A nanobody against a bacterial beta-hydroxyacyl-ACP dehydratase

The target is a bacterial beta-hydroxyacyl-ACP dehydratase, a type of enzyme that removes water from intermediates of fatty acid synthesis. The binder is a nanobody whose starting design sits against a helix near the target's N-terminus and a neighbouring loop. Nothing here has been assayed, and every structure and every effect on binding is a model's prediction.

Target sequence: MKKLNTDSIEKALLESLTEYTVDRGEDVSVNGTYVFQPDFPCFQGHFPDQPILPGIIQMAAVRSLATKALNQQLVPTTTGRIKFRGFIQPKEQISITVNLKKHQTTWRAVFSISRGNETVATGRIDFCEKILDLCD

Starting nanobody: QVQLQESGGGLVQAGGSLRLSCAGSGRTDDIIFMAWFRQAPGKEREFVSSIGLYVGTTVYRDSVKGRFTIARDNAANAVYLQMNSLKPEDTAVYYCAAGEIPGEYDYWGQGTQVTVSS

A model of the two together, with the target as the first chain:
């Protein structure tokens, strides 16, 4: 049995990613489509029939997608204007869009998470590039 | 690099069963999915079944649903395909595959022959 840790959660997120596109124009834009199966780790139960994907796992998905798009390890530094407007349950098709803009050794990620036409979460996460060891 | 080795193929009568095994070695930490494909003579290689190694998500070709079961043993770095109620149409070389992205398999085994006689 796999223990829950950062690496196993990251691999479970990658397993749940069903479609991935990236556009490298002036800024980097990435879209990932996810389906979280019932056995995905870290579902929280309000009711036995209605588990909910935690917000911290949603933020981990944003980081995972950004890391994949940039092919770099990213360390989160700050967050801003994160809003949760709905719940994510197992088997729902979820779209995550991340727009990434670089400033020196940092990246600003503006994200949106949606289920069909419904926005589930939006916000901003700033990252620094761990490979340069300049995270401050 | 990942190396994949299939085993368990052979000759079986229609209605019989076989269990295929695929053992992985090397740098398996980068592998998220493992899958079985098959190729009959003169036909294109076709998807049979896949399993995700961290959540356990399974996918089956419609024609094998209910007859074939894919399973994993992460401790052994192995994937199994239990094939029941075999039909002559299942005759093919079966290949194990592995990758990080669904539908994009970077590593392939050499294949094992399955022959189902009527």
């Amino acid at each position: 049995m796999k223990k829950l840790n950062t690496d196993s959660i990251e691999k479970a997120l990658l397993e749940s990613l069903t479609e991935y596109t990236v556009d490298r124009g002036e800024d980097v834009s990435v879209n990932g489509t996810y389906v979280f199966q019932p056995d995905f780790p870290c579902f929280q139960g309000h009711f036995p029939d209605q588990p909910i994907l935690p917000g911290i796992i949603q933020m981990a998905a944003v980081r995972s997608l950004a890391t994949k798009a940039l092919n770099q390890q990213l360390v989160p530094t700050t967050t801003g204007r994160i809003k949760f407007r709905g719940f994510i349950q197992p088997k729902e098709q979820i779209s995550i869009t991340v727009n990434l803009k670089k400033h020196q050794t940092t990246w600003r990620a503006v994200f949106s998470i949606s289920r069909g036409n419904e926005t589930v979460a939006t916000g901003r996460i700033d990252f620094c590039e761990k490979i340069l060891d300049l995270c401050d | 690099q990942v190396q994949l080795q299939e085993s368990g193929g052979g000759l079986v009568q229609a209605g019989g069963s076989l269990r295929l095994s695929c053992a992985g070695s090397g740098r398996t930490d980068d592998i998220i999915f493992m899958a079985w494909f098959r190729q009959a003579p003169g036909k294109e290689r076709e998807f049979v079944s896949s399993i995700g190694l961290y959540v356990g998500t399974t996918v089956y070709r419609d024609s094998v649903k209910g007859r074939f079961t894919i399973a994993r043993d992460n401790a052994a770095n192995a994937v199994y395909l239990q094939m029941n109620s075999l039909k002559p149409e299942d005759t093919a070389v079966y290949y194990c595959a592995a990758g990080e992205i669904p539908g994009e398999y970077d590593y392939w085994g050499q294949g094992t022959q399955v022959t189902v006689s009527s």

Residues are numbered sequentially along each chain, without an antibody numbering scheme. The target's helix presents S8, K11, A12, L14 and E15, and its loop presents Q37, D39 and F40. In the binder's CDR2, the backbone of L53, Y54, V55, G56 and T57 forms hydrogen bonds to the target's E15. In CDR1, I32 lies against the helix, F33 rests on E15, and the backbone of D29 bonds to K11. The framework residue N74 touches the target's K2.

If V55->I is applied to the binder in the first trial, predicted binding stays about level. Like valine, isoleucine lies against the target's A12, E15, D39 and F40 and keeps the backbone bond to E15. Elsewhere the binder's I101 and P102, in CDR3, pick up the target's K68 and T18, while Y54 loses A12. The extra carbon seems to be tolerated without adding anything, and the starting design remains the best so far.

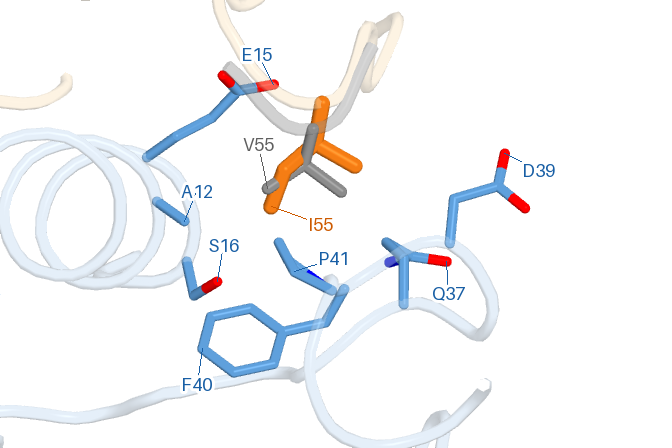
V55->I beside the target's A12, E15, D39 and F40, with the old side chain in gray, the new one in orange and target residues in blue. The close-ups each come from a single predicted structure, whose polar contacts are dashed; the description keeps to bonds found in a majority of the models.

Given D29->N + Y54->P, the variant is expected to fall far short of the best design so far. No reliable bound arrangement emerges. Y54 normally spreads across the target's K2, S8, K11 and A12, and proline has neither that broad ring nor a backbone NH to offer E15. This is a plausible cause, although the lost charge at the binder's position 29 may contribute. Neither mutation is kept.

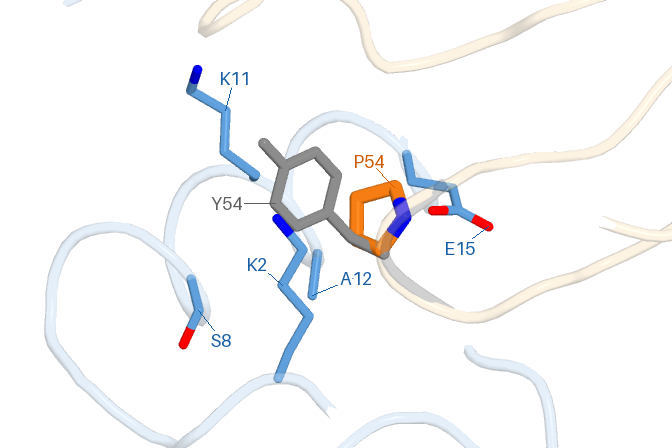
Y54->P, laid onto the earlier design's pose, with the target's K2, S8, K11, A12 and E15.

In the next trial, I32->Y + V55->H sharply lowers predicted binding, and the variant cannot be placed on the target with confidence. I32 ordinarily fits against the target's K11, L14 and E15, and V55 sits between helix and loop. Both mutations put a larger, more polar ring where a compact hydrocarbon was, so crowding at either position could be responsible. The pair is dropped.

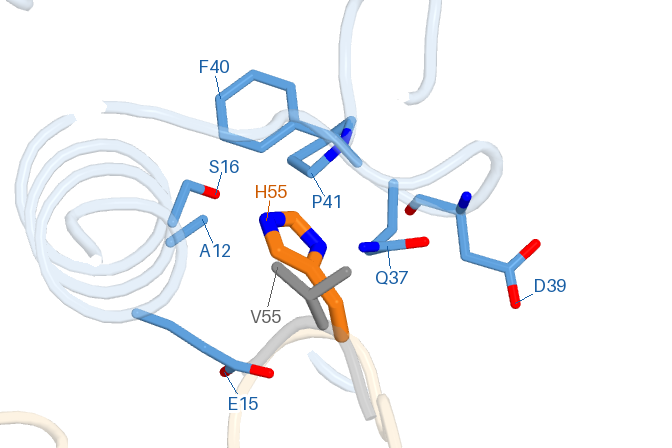
V55->H, superimposed on the earlier pose, among the target's A12, E15, Q37, D39 and F40.

The L53->V + V55->Y variant should bind the target less tightly than the best design so far. V53 loses the backbone bond to E15 and only grazes it. Y55 keeps its own bond and still meets D39 and F40 but leaves A12, and the binder's Y54 leaves K2. CDR3 gains contacts, including a salt bridge from E100 to the target's K68, which apparently do not make up for the disturbance in CDR2. The starting design stands.

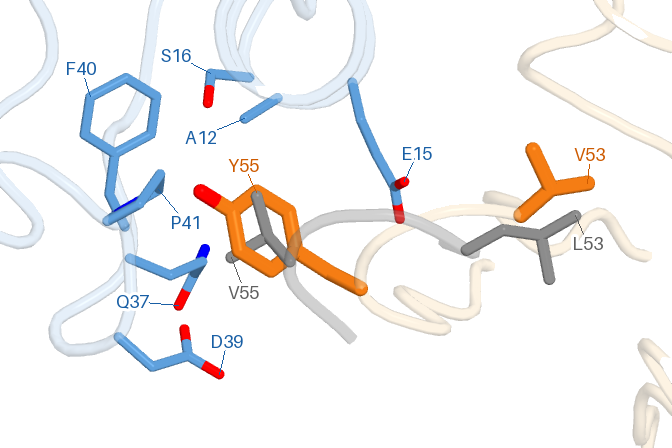
L53->V + V55->Y, shown with the target's A12, E15, D39, F40 and P41.

Relative to the best design so far, L53->N makes the nanobody a poorer predicted binder, with no dependable pose. L53 bonds to the target's E15 through its backbone, which asparagine also has, so the contacts alone do not explain the loss. The leucine side chain may help hold CDR2 in shape, and it is retained.

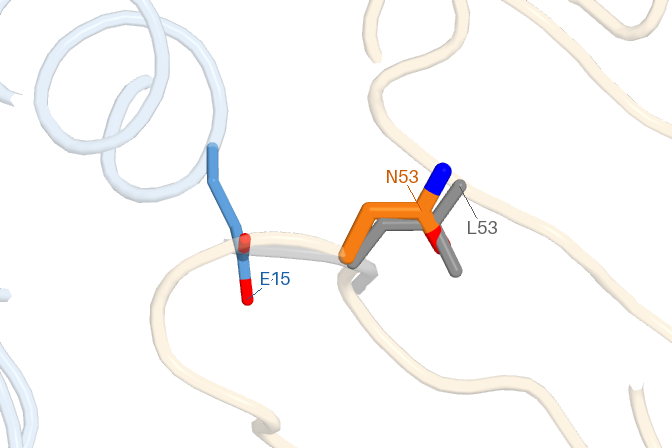
L53->N next to the target's E15.

The F33->L variant of the binder loses predicted affinity. Phenylalanine rests on the target's E15, whereas leucine makes no lasting contact. The binder's I32 also comes away from E15, and T57 loses its side-chain hydrogen bond to it. A large ring at position 33 therefore seems to support its neighbours' grip on the glutamate. The mutation is set aside.

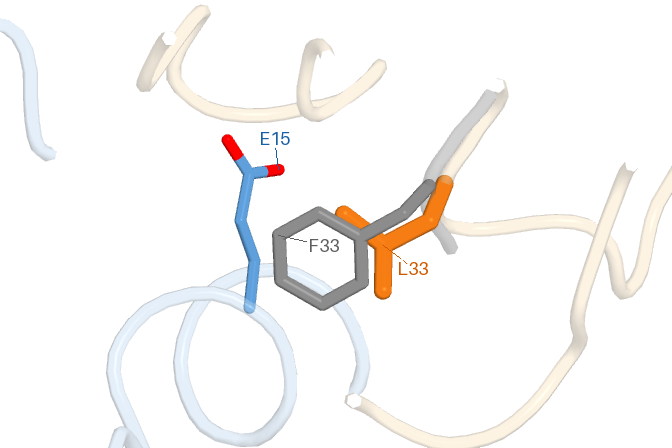
F33->L beside the target's E15.

If D29->Q + V55->W is applied, binding is predicted to go down. W55 keeps valine's contacts and extends to the target's K2 and P41. The binder's Y54 also gains a hydrogen bond to S8, E100 pairs with K68, and I101 meets Y20. However, Q29 only brushes K11, and L53 loses its backbone bond to E15. Those backbone bonds may be worth more than the added surface, though the two mutations cannot be judged separately. Neither is carried forward.

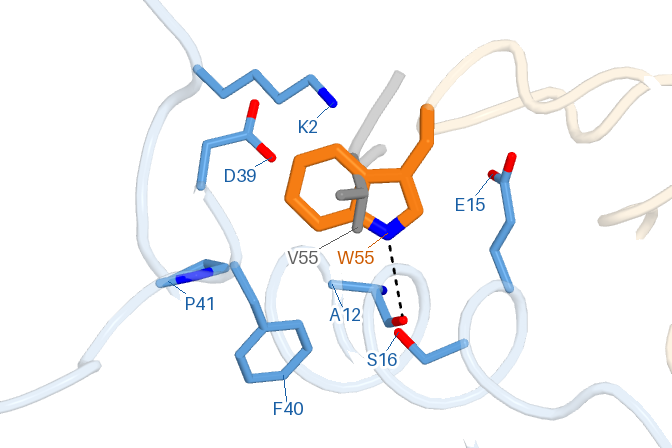
V55->W with the target's K2, A12, E15, D39, F40 and P41.

Given L53->Y + G56->K, the variant is expected to bind far more weakly than the best design so far, and its placement is uncertain. Both original residues bond to the target's E15 through the backbone. Lysine might look like a natural partner for glutamate, but glycine allows turn conformations that other residues adopt poorly. Either the loss of that freedom or the bulk of tyrosine could deform the loop, and both mutations are discarded.

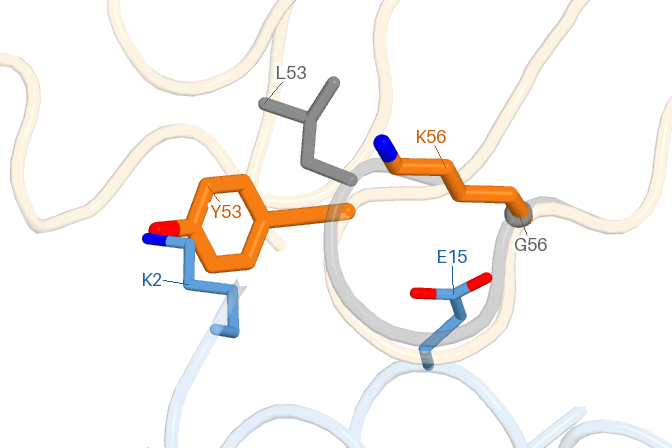
L53->Y + G56->K, placed on the earlier design's pose, with the target's K2 and E15.

In the following trial, D30->S + G52->N greatly lowers predicted binding and leaves no convincing complex. The binder's D30 only skims the target's K11, and G52 only skims E15, so direct contacts explain little. G52 immediately precedes the stretch that wraps E15, where a side chain may not fit, and serine gives up a negative charge near a lysine. The starting design is still the best so far.

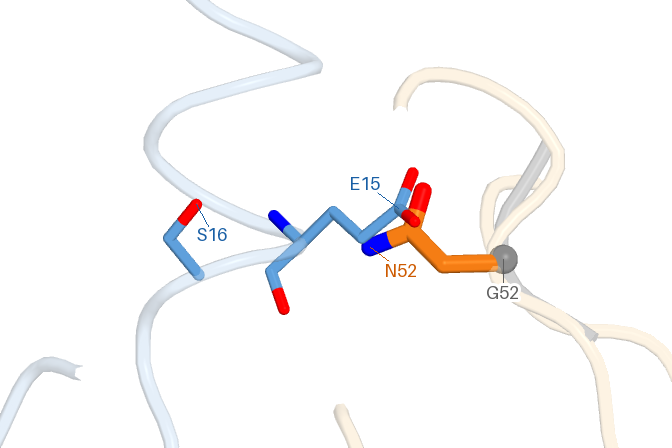
G52->N, overlaid on the earlier pose, near the target's E15 and S16.

The F33->Y + Y54->Q variant should bind much less tightly than the best design so far. Again there is no trustworthy pose to inspect. Glutamine replaces the flat ring lying along the target's helix with a flexible polar chain, while tyrosine adds a hydroxyl to the ring that rests on E15. Either could be costly, and neither is adopted.

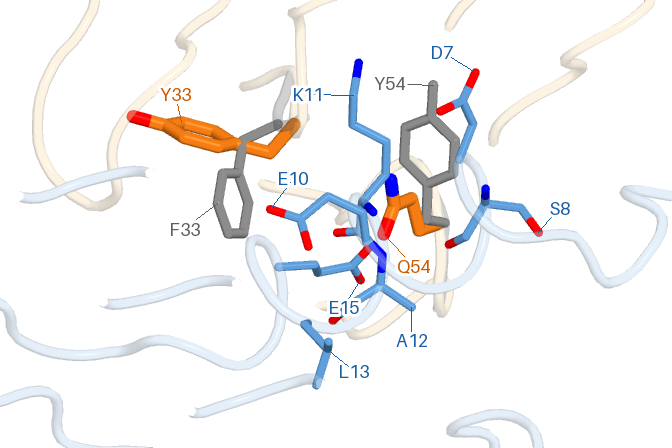
F33->Y + Y54->Q, laid onto the earlier pose, with target residues including S8, K11, A12 and E15.

Relative to the best design so far, L53->V + T57->S yields a weaker predicted binder. Both positions keep their backbone bonds to the target's E15, which suggests that valine alone does not account for the bond lost in L53->V + V55->Y. S57, however, lacks threonine's side-chain bond to E15 and its contact with Q37. Threonine's methyl group may both add packing and orient the hydroxyl, though V53 could share the blame. The pair is not kept.

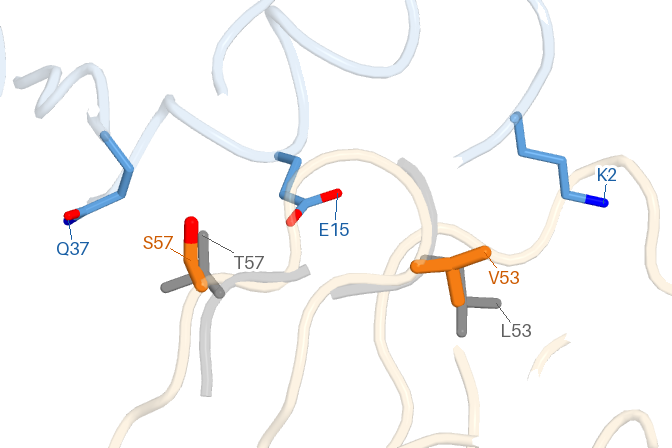
L53->V + T57->S with the target's K2, E15 and Q37.

The D30->E + P102->R variant gains predicted affinity. In CDR1, E30 just grazes the target's K11, as aspartate does. In CDR3, proline hardly reaches L17, whereas the long arginine forms a hydrogen bond to the backbone of the target's E15. That new bond is the likelier source of the gain, but neither mutation is tested alone. Both are carried forward into the new best design so far.

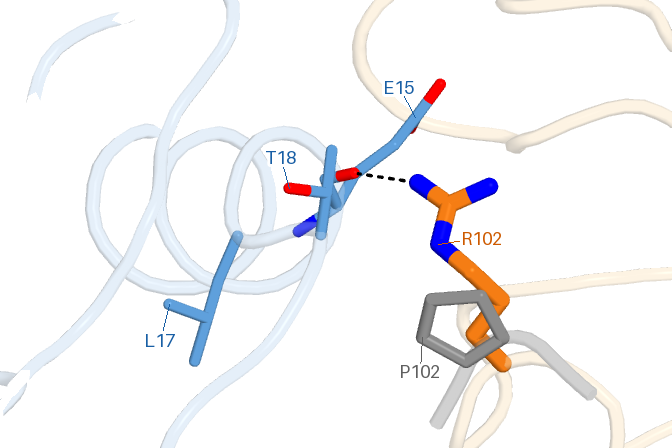
P102->R with the target's E15, L17 and T18.

If I101->W + G103->D is applied to that design, predicted binding goes up. I101 has no persistent contact, but tryptophan settles against the target's L17, Y20 and K68. A leucine, a tyrosine ring and the hydrocarbon stem of a lysine make a suitable surface for a broad indole. Position 103 has no stable contact before or after, so the contacts point to W101, although an indirect effect of D103 is possible. Both mutations are kept.

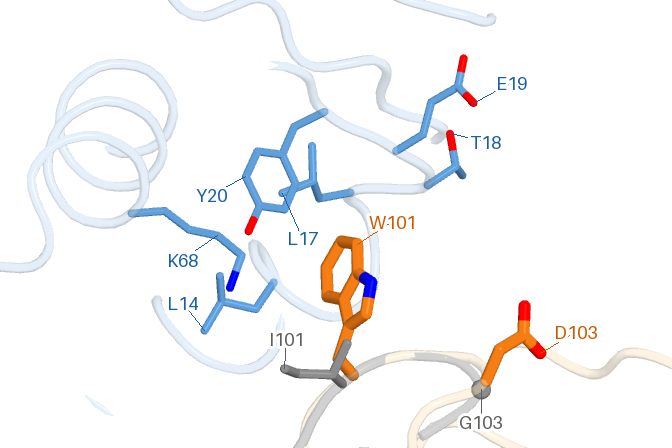
I101->W + G103->D with the target's L14, L17, T18, E19, Y20 and K68.

Given F33->W, the variant is expected to surpass the best design so far. Tryptophan rests on the target's E15 as phenylalanine does, and the binder's W101 now also meets T18 and E19. The larger ring may help seat CDR3 against this strand, an inference consistent with the loss predicted for the smaller leucine. As the only mutation in the trial it earns the credit, and it is carried forward.

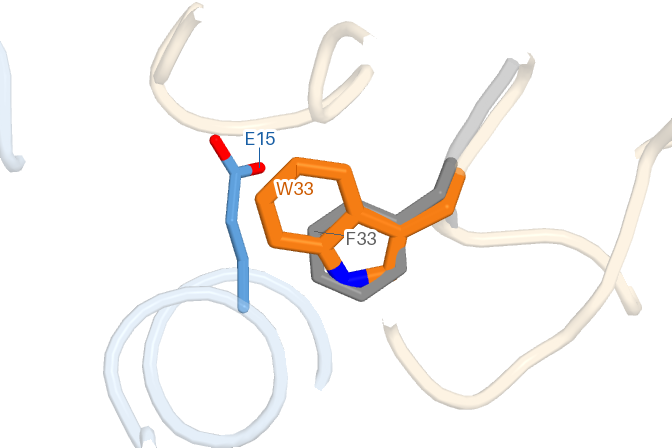
F33->W next to the target's E15.

In the trial of G52->A + Y54->T, predicted binding drops steeply and no credible pose is found. Threonine is too short to cover the target's S8, K11 and A12 as tyrosine does, and alanine adds a methyl group where glycine passes close to E15. Every variant altering G52 or Y54 is predicted to fare much worse, but each carries a second mutation, so neither position is proven essential. Both residues stay as they are.

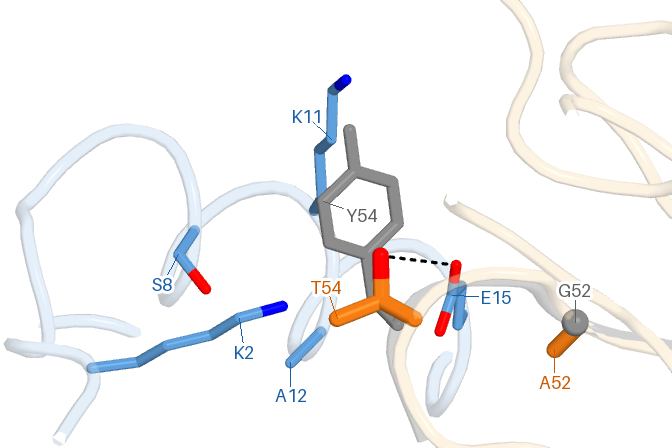
G52->A + Y54->T, superimposed on the earlier pose, with the target's K2, S8, K11, A12 and E15.

The best design overall carries D30->E + F33->W + I101->W + P102->R + G103->D. It is predicted to bind far better than the starting design, with a confidently modelled interface. CDR2 is unchanged, W101 lies along the target's L17, T18, E19 and Y20, and R102 now rests on T18 without its earlier hydrogen bond to E15.

Final nanobody: QVQLQESGGGLVQAGGSLRLSCAGSGRTDEIIWMAWFRQAPGKEREFVSSIGLYVGTTVYRDSVKGRFTIARDNAANAVYLQMNSLKPEDTAVYYCAAGEWRDEYDYWGQGTQVTVSS

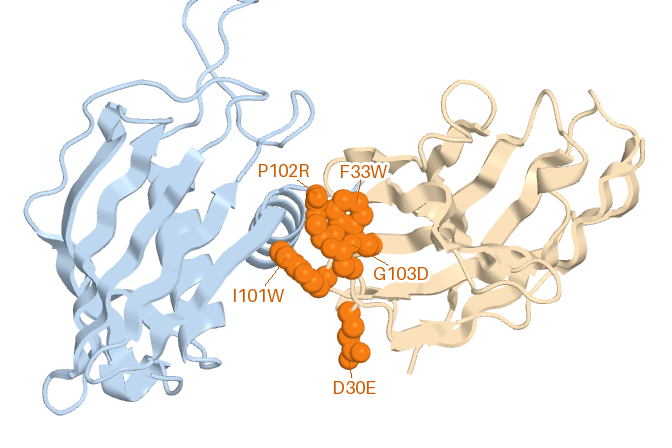
The whole final complex, with the target in pale blue, the binder in pale orange and the side chains that differ from the start as orange spheres.

For this target, the predictions favor a binder built around the target's E15, held by the CDR2 backbone from L53 to T57 and by the hydroxyl of T57. They favor keeping glycine at the binder's positions 52 and 56, leucine at 53, tyrosine at 54 to cover the helix, and valine or isoleucine at 55 between helix and loop. In CDR1 they favor retaining D29 and I32 beside the target's K11, with a large aromatic side chain at 33, tryptophan being the best tried. In CDR3 they favor tryptophan at 101 along the target's L17 to Y20 and arginine at 102, though each enters with a companion mutation. They argue against a smaller or polar residue at 53, leucine at 33 and, on the evidence of paired mutations, rings at 55, removal of the ring at 54, or any added contact that costs a hydrogen bond to E15.